Single mutations in a minibinder against an Acinetobacter helix-turn-helix protein

The target is a helix-turn-helix domain-containing protein from Acinetobacter: MLDKKFFNTPLGLKHILAYELYVTHGLYQKDIAKFLGCSNNTVANYVKKLNKYKHLNDFKVLIEAKSDQVKDALIQINNSTNFPIS

The starting design is a minibinder of 82 residues: SRIRRLFERAMRAANRLHRRRVRELLQRAMAQNGKKGTISNALQVSYFRQLVSLFAAYVRRKAAIRAKYGMLGAPDPPPDDQ

Predicted complex (target, then binder):
């Protein structure tokens, strides 16, 4: 059963970010962890938790509703990793 | 070497600062929700933008640390809890 209210809280949005950046956009979990300010294990746990819902229509709708916000985050992550470091 | 230890200490401090700022952002965003526990679409957009801003500052801080210690291109050190 999907708790839709959770995914409109800041912690729920953090779960959505971790899931979408990993599953949809193929970022390494270590890079997602740096972005989110948490451990690699936390990112893995968020992805694992949401992966249980991937076949639910309500979850697919929820993910699509957040897709623009996730894409904006991805753009900024890519911009930061593309800055000259060396 | 002494320079590498100073560099690693500074990088780990930057990591702790970023983790703290993200945690504080989450706490403020949760407090703004009042009794409902959820936030409006406008506040959700604001939360994402603030998170991105914190990340940009974190990346810039690490770049400055690398420049200070002459460690351009050096990888991030292992996390404190690893």
């Amino acid at each position: 059963m999907l708790d839709k209210k959770f995914f409109n809280t800041p912690l729920g949005l953090k779960h959505i970010l971790a899931y979408e950046l990993y599953v949809t956009h193929g970022l390494y979990q270590k890079d997602i962890a740096k972005f989110l300010g948490c451990s690699n294990n936390t990112v893995a746990n968020y992805v694992k938790k949401l992966n249980k819902y991937k076949h639910l229509n309500d979850f697919k709708v929820l993910i699509e509703a957040k897709s623009d916000q996730v894409k904006d985050a991805l753009i900024q992550i890519n911009n930061s990793t593309n800055f000259p470091i060396s | 070497s002494r320079i590498r230890r100073l560099f690693e200490r500074a990088m780990r401090a930057a990591n702790r600062l970023h983790r703290r700022r993200v945690r504080e952002l989450l706490q403020r965003a949760m407090a703004q929700n009042g009794k409902k526990g959820t936030i409006s679409n406008a506040l959700q957009v604001s939360y994402f933008r603030q998170l991105v801003s914190l990340f940009a500052a974190y990346v810039r801080r690490k770049a400055a640390i690398r420049a200070k210690y002459g460690m351009l291109g050096a990888p991030d050190p292992p996390p404190d809890d690893q």

The site is mostly helical. Binder helix 1 lies against target P10 and L11 and the stretch from K34 to G37. Binder helix 2 covers the target's nonpolar L13, L17, F35 and I77 and reaches the polar K66, Q69, Q76 and S80. The loop between these helices meets target K5, N8 and P10, while D76 in the binder's tail forms a salt bridge with target K34.

All structures and effects on binding described here are computed rather than measured. Each variant carries one mutation in the binder and is compared with the parent sequence, meaning the best design up to that point.

Variant 1. Computed for N15→F: tighter binding to the target. The asparagine, in helix 1, has no lasting contact, whereas phenylalanine rests against target G37. Glycine leaves its backbone exposed, and a flat ring probably covers that surface well. Elsewhere, binder V45 leaves target Q69, and binder K62 is no longer near the like charge of target K34. The mutation is carried forward.

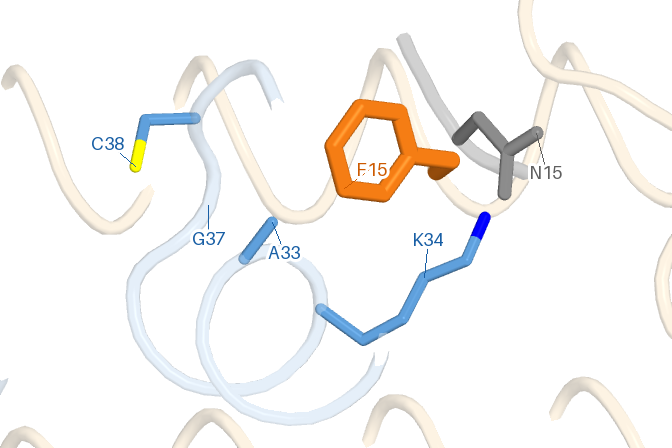
Binder N15→F beside target A33, K34, G37 and C38, with the old side chain in gray, the new one in orange and target residues in blue. These views use one predicted model apiece and draw its polar contacts as dashes; a bond that most other predictions lack is treated as absent in the text.

Variant 2. The complex formed by the target and the binder bearing F15→G is likely far looser than with the parent sequence. The ring that covers target G37 is gone, and the binder can no longer be placed reliably on the target. Glycine is also flexible and may destabilize helix 1. F15 stays.

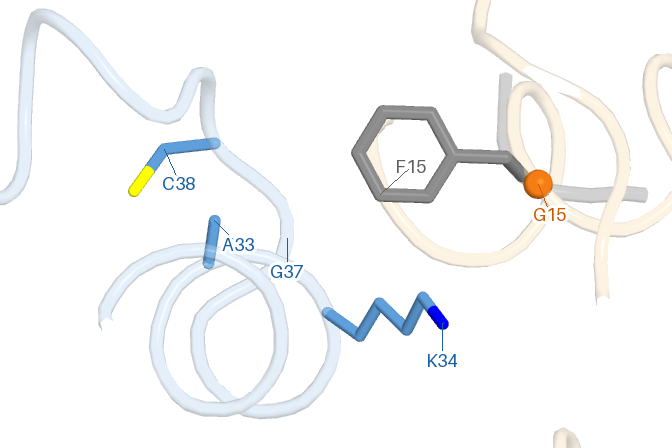
Binder F15→G, with target A33, K34, G37 and C38.

Variant 3. Predicted affinity for the F15→Q variant goes down sharply. Glutamine finds no stable partner in place of target G37, and binder D76 loses its packing against target K34. Since glutamine suits a helix well, the missing ring is the simplest explanation for both this result and the glycine one. The parent sequence keeps F15.

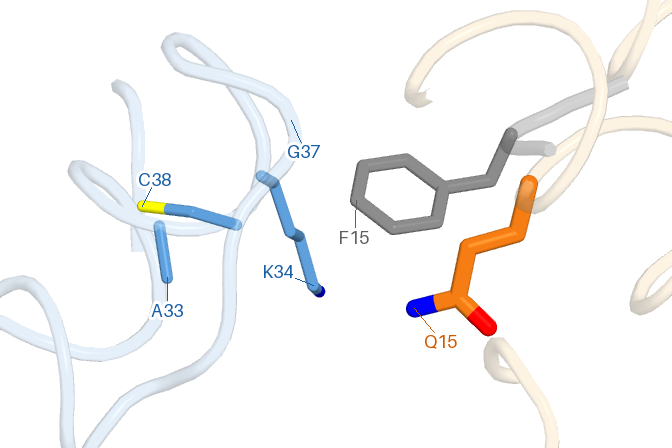
Binder F15→Q near target A33, K34, G37 and C38.

Variant 4. Computed for Q44→T: much weaker binding to the target. From helix 2, the glutamine lies against target L13 and forms a hydrogen bond with target K66. With threonine, no dependable bound arrangement emerges. Its short, branched side chain probably cannot span the same distance, even though it is also polar. Q44 is retained.

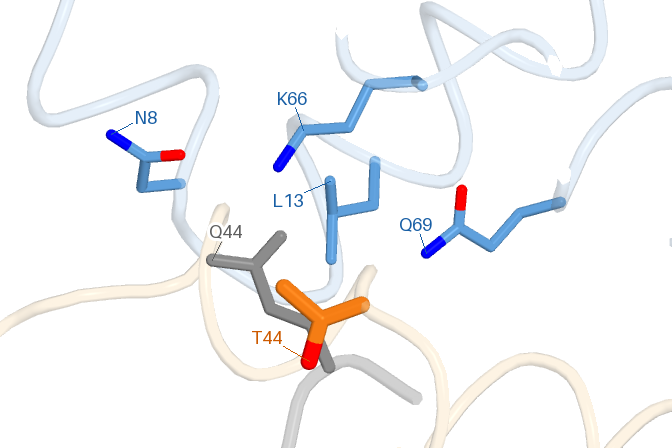
Binder Q44→T, laid onto the parent's pose, with target N8, L13, K66 and Q69.

Variant 5. With the binder bearing A56→K, the complex is likely tighter than with the parent sequence. Alanine at this helix 2 position makes no persistent contact, and lysine only grazes target Q76. A long, charged side chain may suit this polar edge of the site, but so light a contact does not explain the gain. K56 joins F15 in the parent sequence.

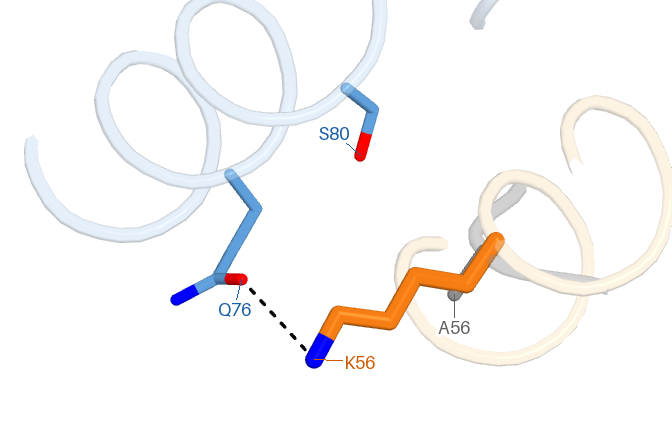
Binder A56→K beside target Q76 and S80.

Variant 6. Predicted affinity for the N33→M variant falls steeply. The asparagine sits in the loop between the binder's helices and has no regular target partner, yet methionine leaves the binder's placement uncertain. Direct contacts do not account for this. Asparagine often stabilizes turns, so it may help shape the loop that meets the target. N33 stays.

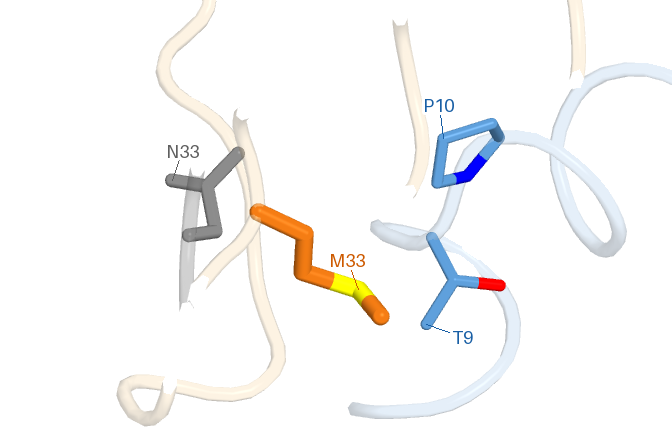
Binder N33→M, with target T9 and P10.

Variant 7. Computed for L51→F: far weaker binding to the target. Leucine in helix 2 fits against target F35, while the phenylalanine variant has no well-defined docking position. Both side chains are hydrophobic, which suggests that the difficulty is one of shape: the larger, rigid ring may not fit the space. L51 is kept.

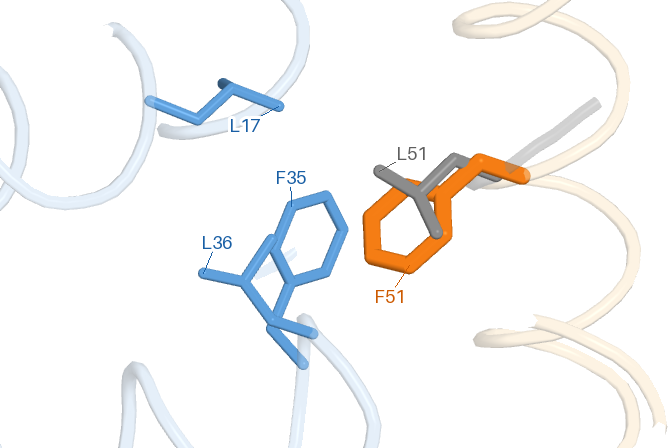
Binder L51→F, superimposed on the parent's pose, with target L17, F35 and L36.

Variant 8. The complex with the binder bearing D81→S is likely no different in strength from the parent's. Neither residue engages the target from this position near the end of the tail. Binder Y47 gains a hydrogen bond to the backbone of target P10, with no evident benefit. The mutation is not adopted.

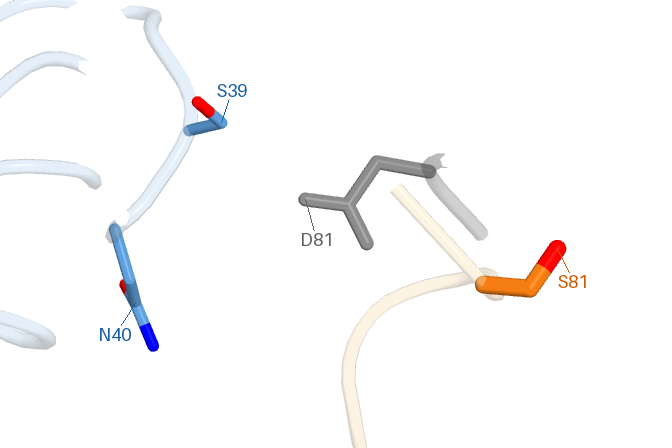
Binder D81→S, with target S39 and N40.

Variant 9. Predicted affinity for the L26→D variant goes up substantially. Leucine in helix 1 touches target P10 and L11. Aspartate keeps the P10 contact, gives up L11 and forms a salt bridge with target K14, while binder A29 loses its own contact with P10. The charge pair appears to outweigh the lost packing, so it is worth looking for charged neighbors around a seemingly hydrophobic contact. D26 is carried forward with F15 and K56.

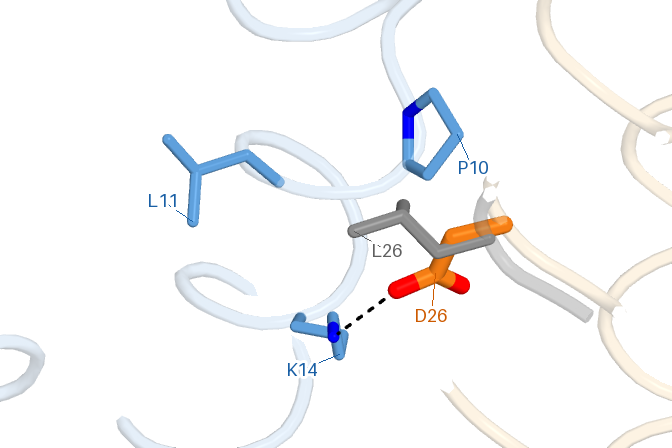
Binder L26→D beside target P10, L11 and K14.

Variant 10. Computed for A74→V: essentially unaltered binding to the target. Neither alanine nor valine makes a sustained contact from this tail position, so the added nonpolar bulk presumably has nothing to cover. A74 remains.

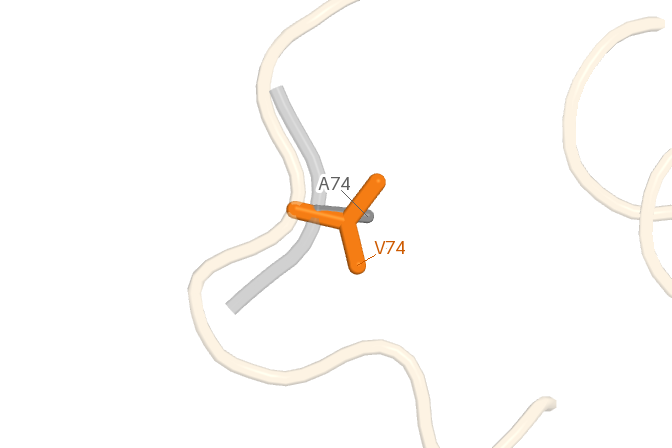
Binder A74→V, with no target residue close enough to be drawn.

Variant 11. The binder bearing G73→T likely forms a complex about as tight as the parent's. Glycine in the tail just brushes target I85, and threonine does not hold that contact, which suggests that it contributes little. The parent sequence is unchanged.

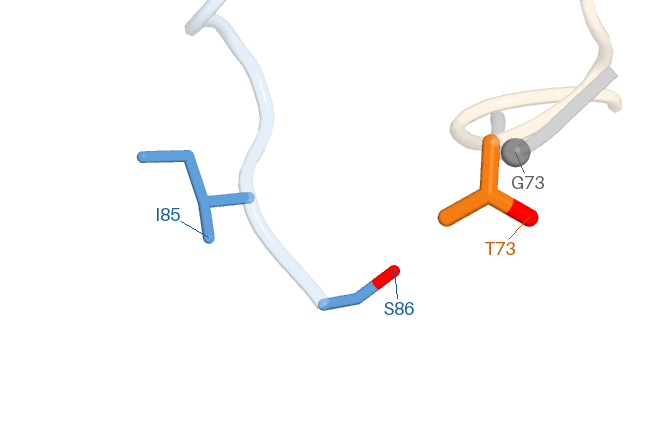
Binder G73→T, with target I85 and S86.

Variant 12. Predicted affinity for the D26→F variant drops greatly. Aspartate contacts target P10 and pairs with target K14. Phenylalanine cannot form that salt bridge, and the variant settles into no convincing pose. Leucine also lacks the charge but does dock, so the ring's bulk may be a further penalty. D26 stays.

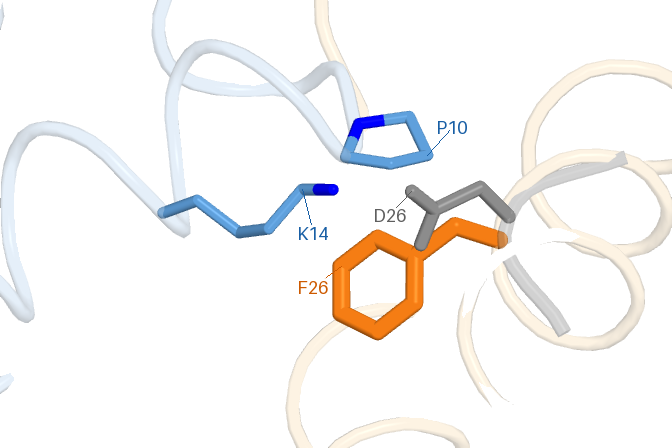
Binder D26→F, laid onto the parent's pose, with target P10 and K14.

Variant 13. Computed for K36→W: about the same binding to the target. The lysine, in the connecting loop, only skims target K5, and tryptophan finds no lasting partner. Neither removing a like charge nor offering a large ring seems to matter at this fringe of the interface. K36 is retained.

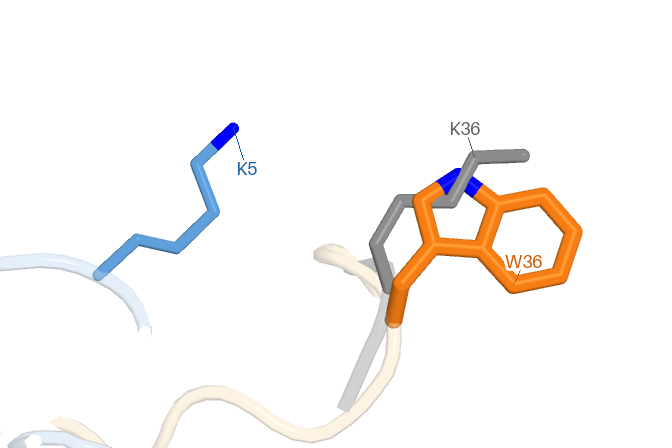
Binder K36→W near target K5.

Variant 14. With the binder bearing G73→D, the complex is likely no tighter or looser than with the parent sequence. The faint contact with target I85 disappears, and aspartate pairs with nothing on the target. Binder I39 gains packing against target N8, apparently to little effect. The mutation is set aside.

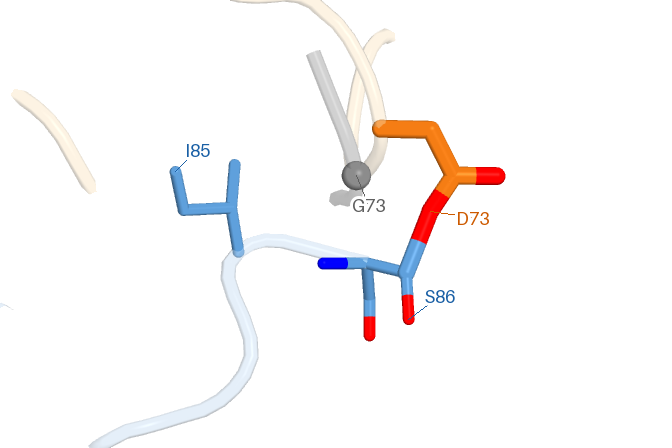
Binder G73→D, with target I85 and S86.

Variant 15. Predicted affinity for the F48→S variant stays about the same. The ring in helix 2 spans target L13, L17 and Q69, whereas serine reaches only Q69. Binder T38 also loses target K5 and N8, and binder Q44 loses target L13, while binder I39 gains packing on target N8. The contacts do not explain why these losses are tolerated, a reminder that a well-packed residue need not be essential. F48 stays in the parent sequence.

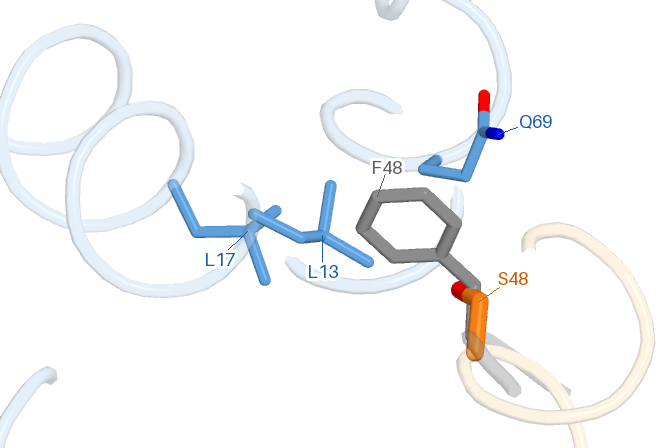
Binder F48→S beside target L13, L17 and Q69.

Variant 16. Computed for F55→R: weaker binding to the target. Phenylalanine in helix 2 nestles among target K34, F35, I77 and S80, and arginine keeps only F35 and I77. Binder V59 also loses target S80, though binder V45 regains target Q69. Arginine probably fills this largely nonpolar patch less well, and its positive charge may be unwelcome near target K34. F55 is kept.

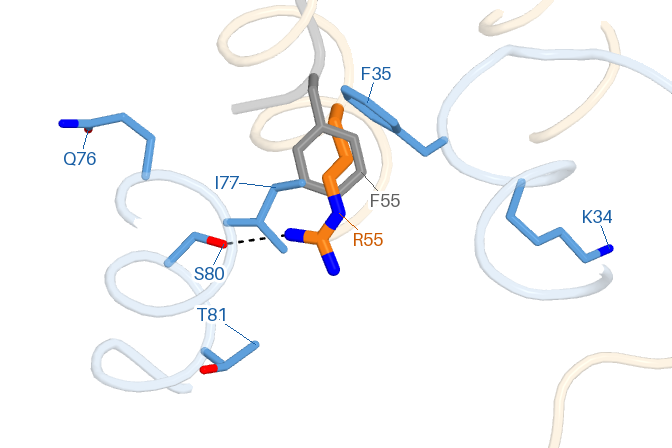
Binder F55→R among target K34, F35, Q76, I77, S80 and T81.

Variant 17. The complex formed with the binder bearing G73→F is likely much the same in strength as the parent's. Glycine's glancing contact with target I85 is lost, and the ring makes no stable replacement. Like threonine and aspartate, phenylalanine seems to find nothing useful here. G73 remains.

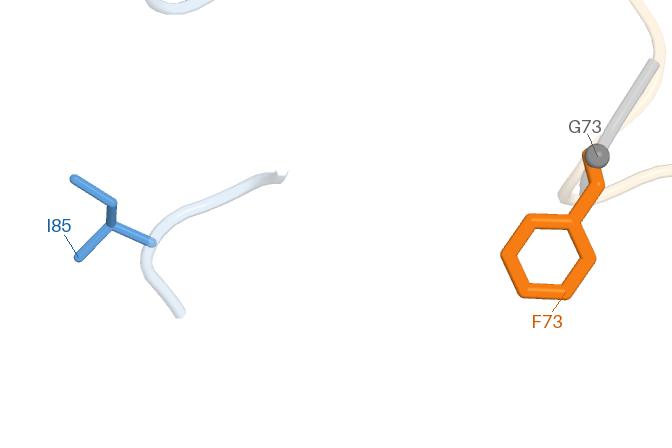
Binder G73→F, with target I85.

The best design overall is variant 9, which combines N15→F, A56→K and L26→D. It is predicted to bind far more tightly than the starting design, and its interface is modelled with confidence.

Its sequence is: SRIRRLFERAMRAAFRLHRRRVRELDQRAMAQNGKKGTISNALQVSYFRQLVSLFKAYVRRKAAIRAKYGMLGAPDPPPDDQ

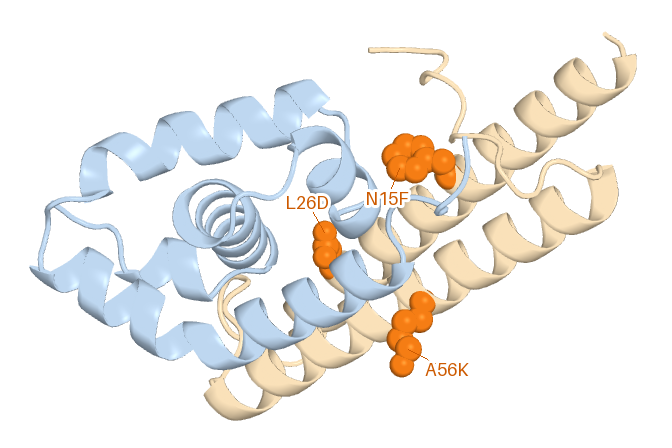
The whole final complex, with the target in pale blue, the binder in pale orange and the side chains that differ from the start as orange spheres.

On binder helix 1, the predictions favor an aromatic ring at position 15, over target G37 and C38, and aspartate at 26, beside target P10 and paired with K14. On helix 2, they favor glutamine at 44 to reach target N8, L13 and K66, leucine at 51 against target F35, and phenylalanine at 55 across target K34, F35, I77 and S80. Lysine at binder position 56 and asparagine at 33 are also preferred, for reasons the contacts leave open.

Other modelled contacts support the interface but are untested by mutation. These include hydrogen bonds from binder H18 to the backbone of target K34 and F35, a backbone hydrogen bond between binder I39 and target N8, and the salt bridge from binder D76 to target K34.

The substitutions tried at binder positions 36, 48, 73, 74 and 81 make little computed difference. The predictions disfavor glycine or glutamine at 15, phenylalanine at 26 or 51, methionine at 33, threonine at 44 and arginine at 55. Overall, they favor nonpolar side chains of fitting shape around target F35 and G37, together with polar partners that can reach target K14 and K66.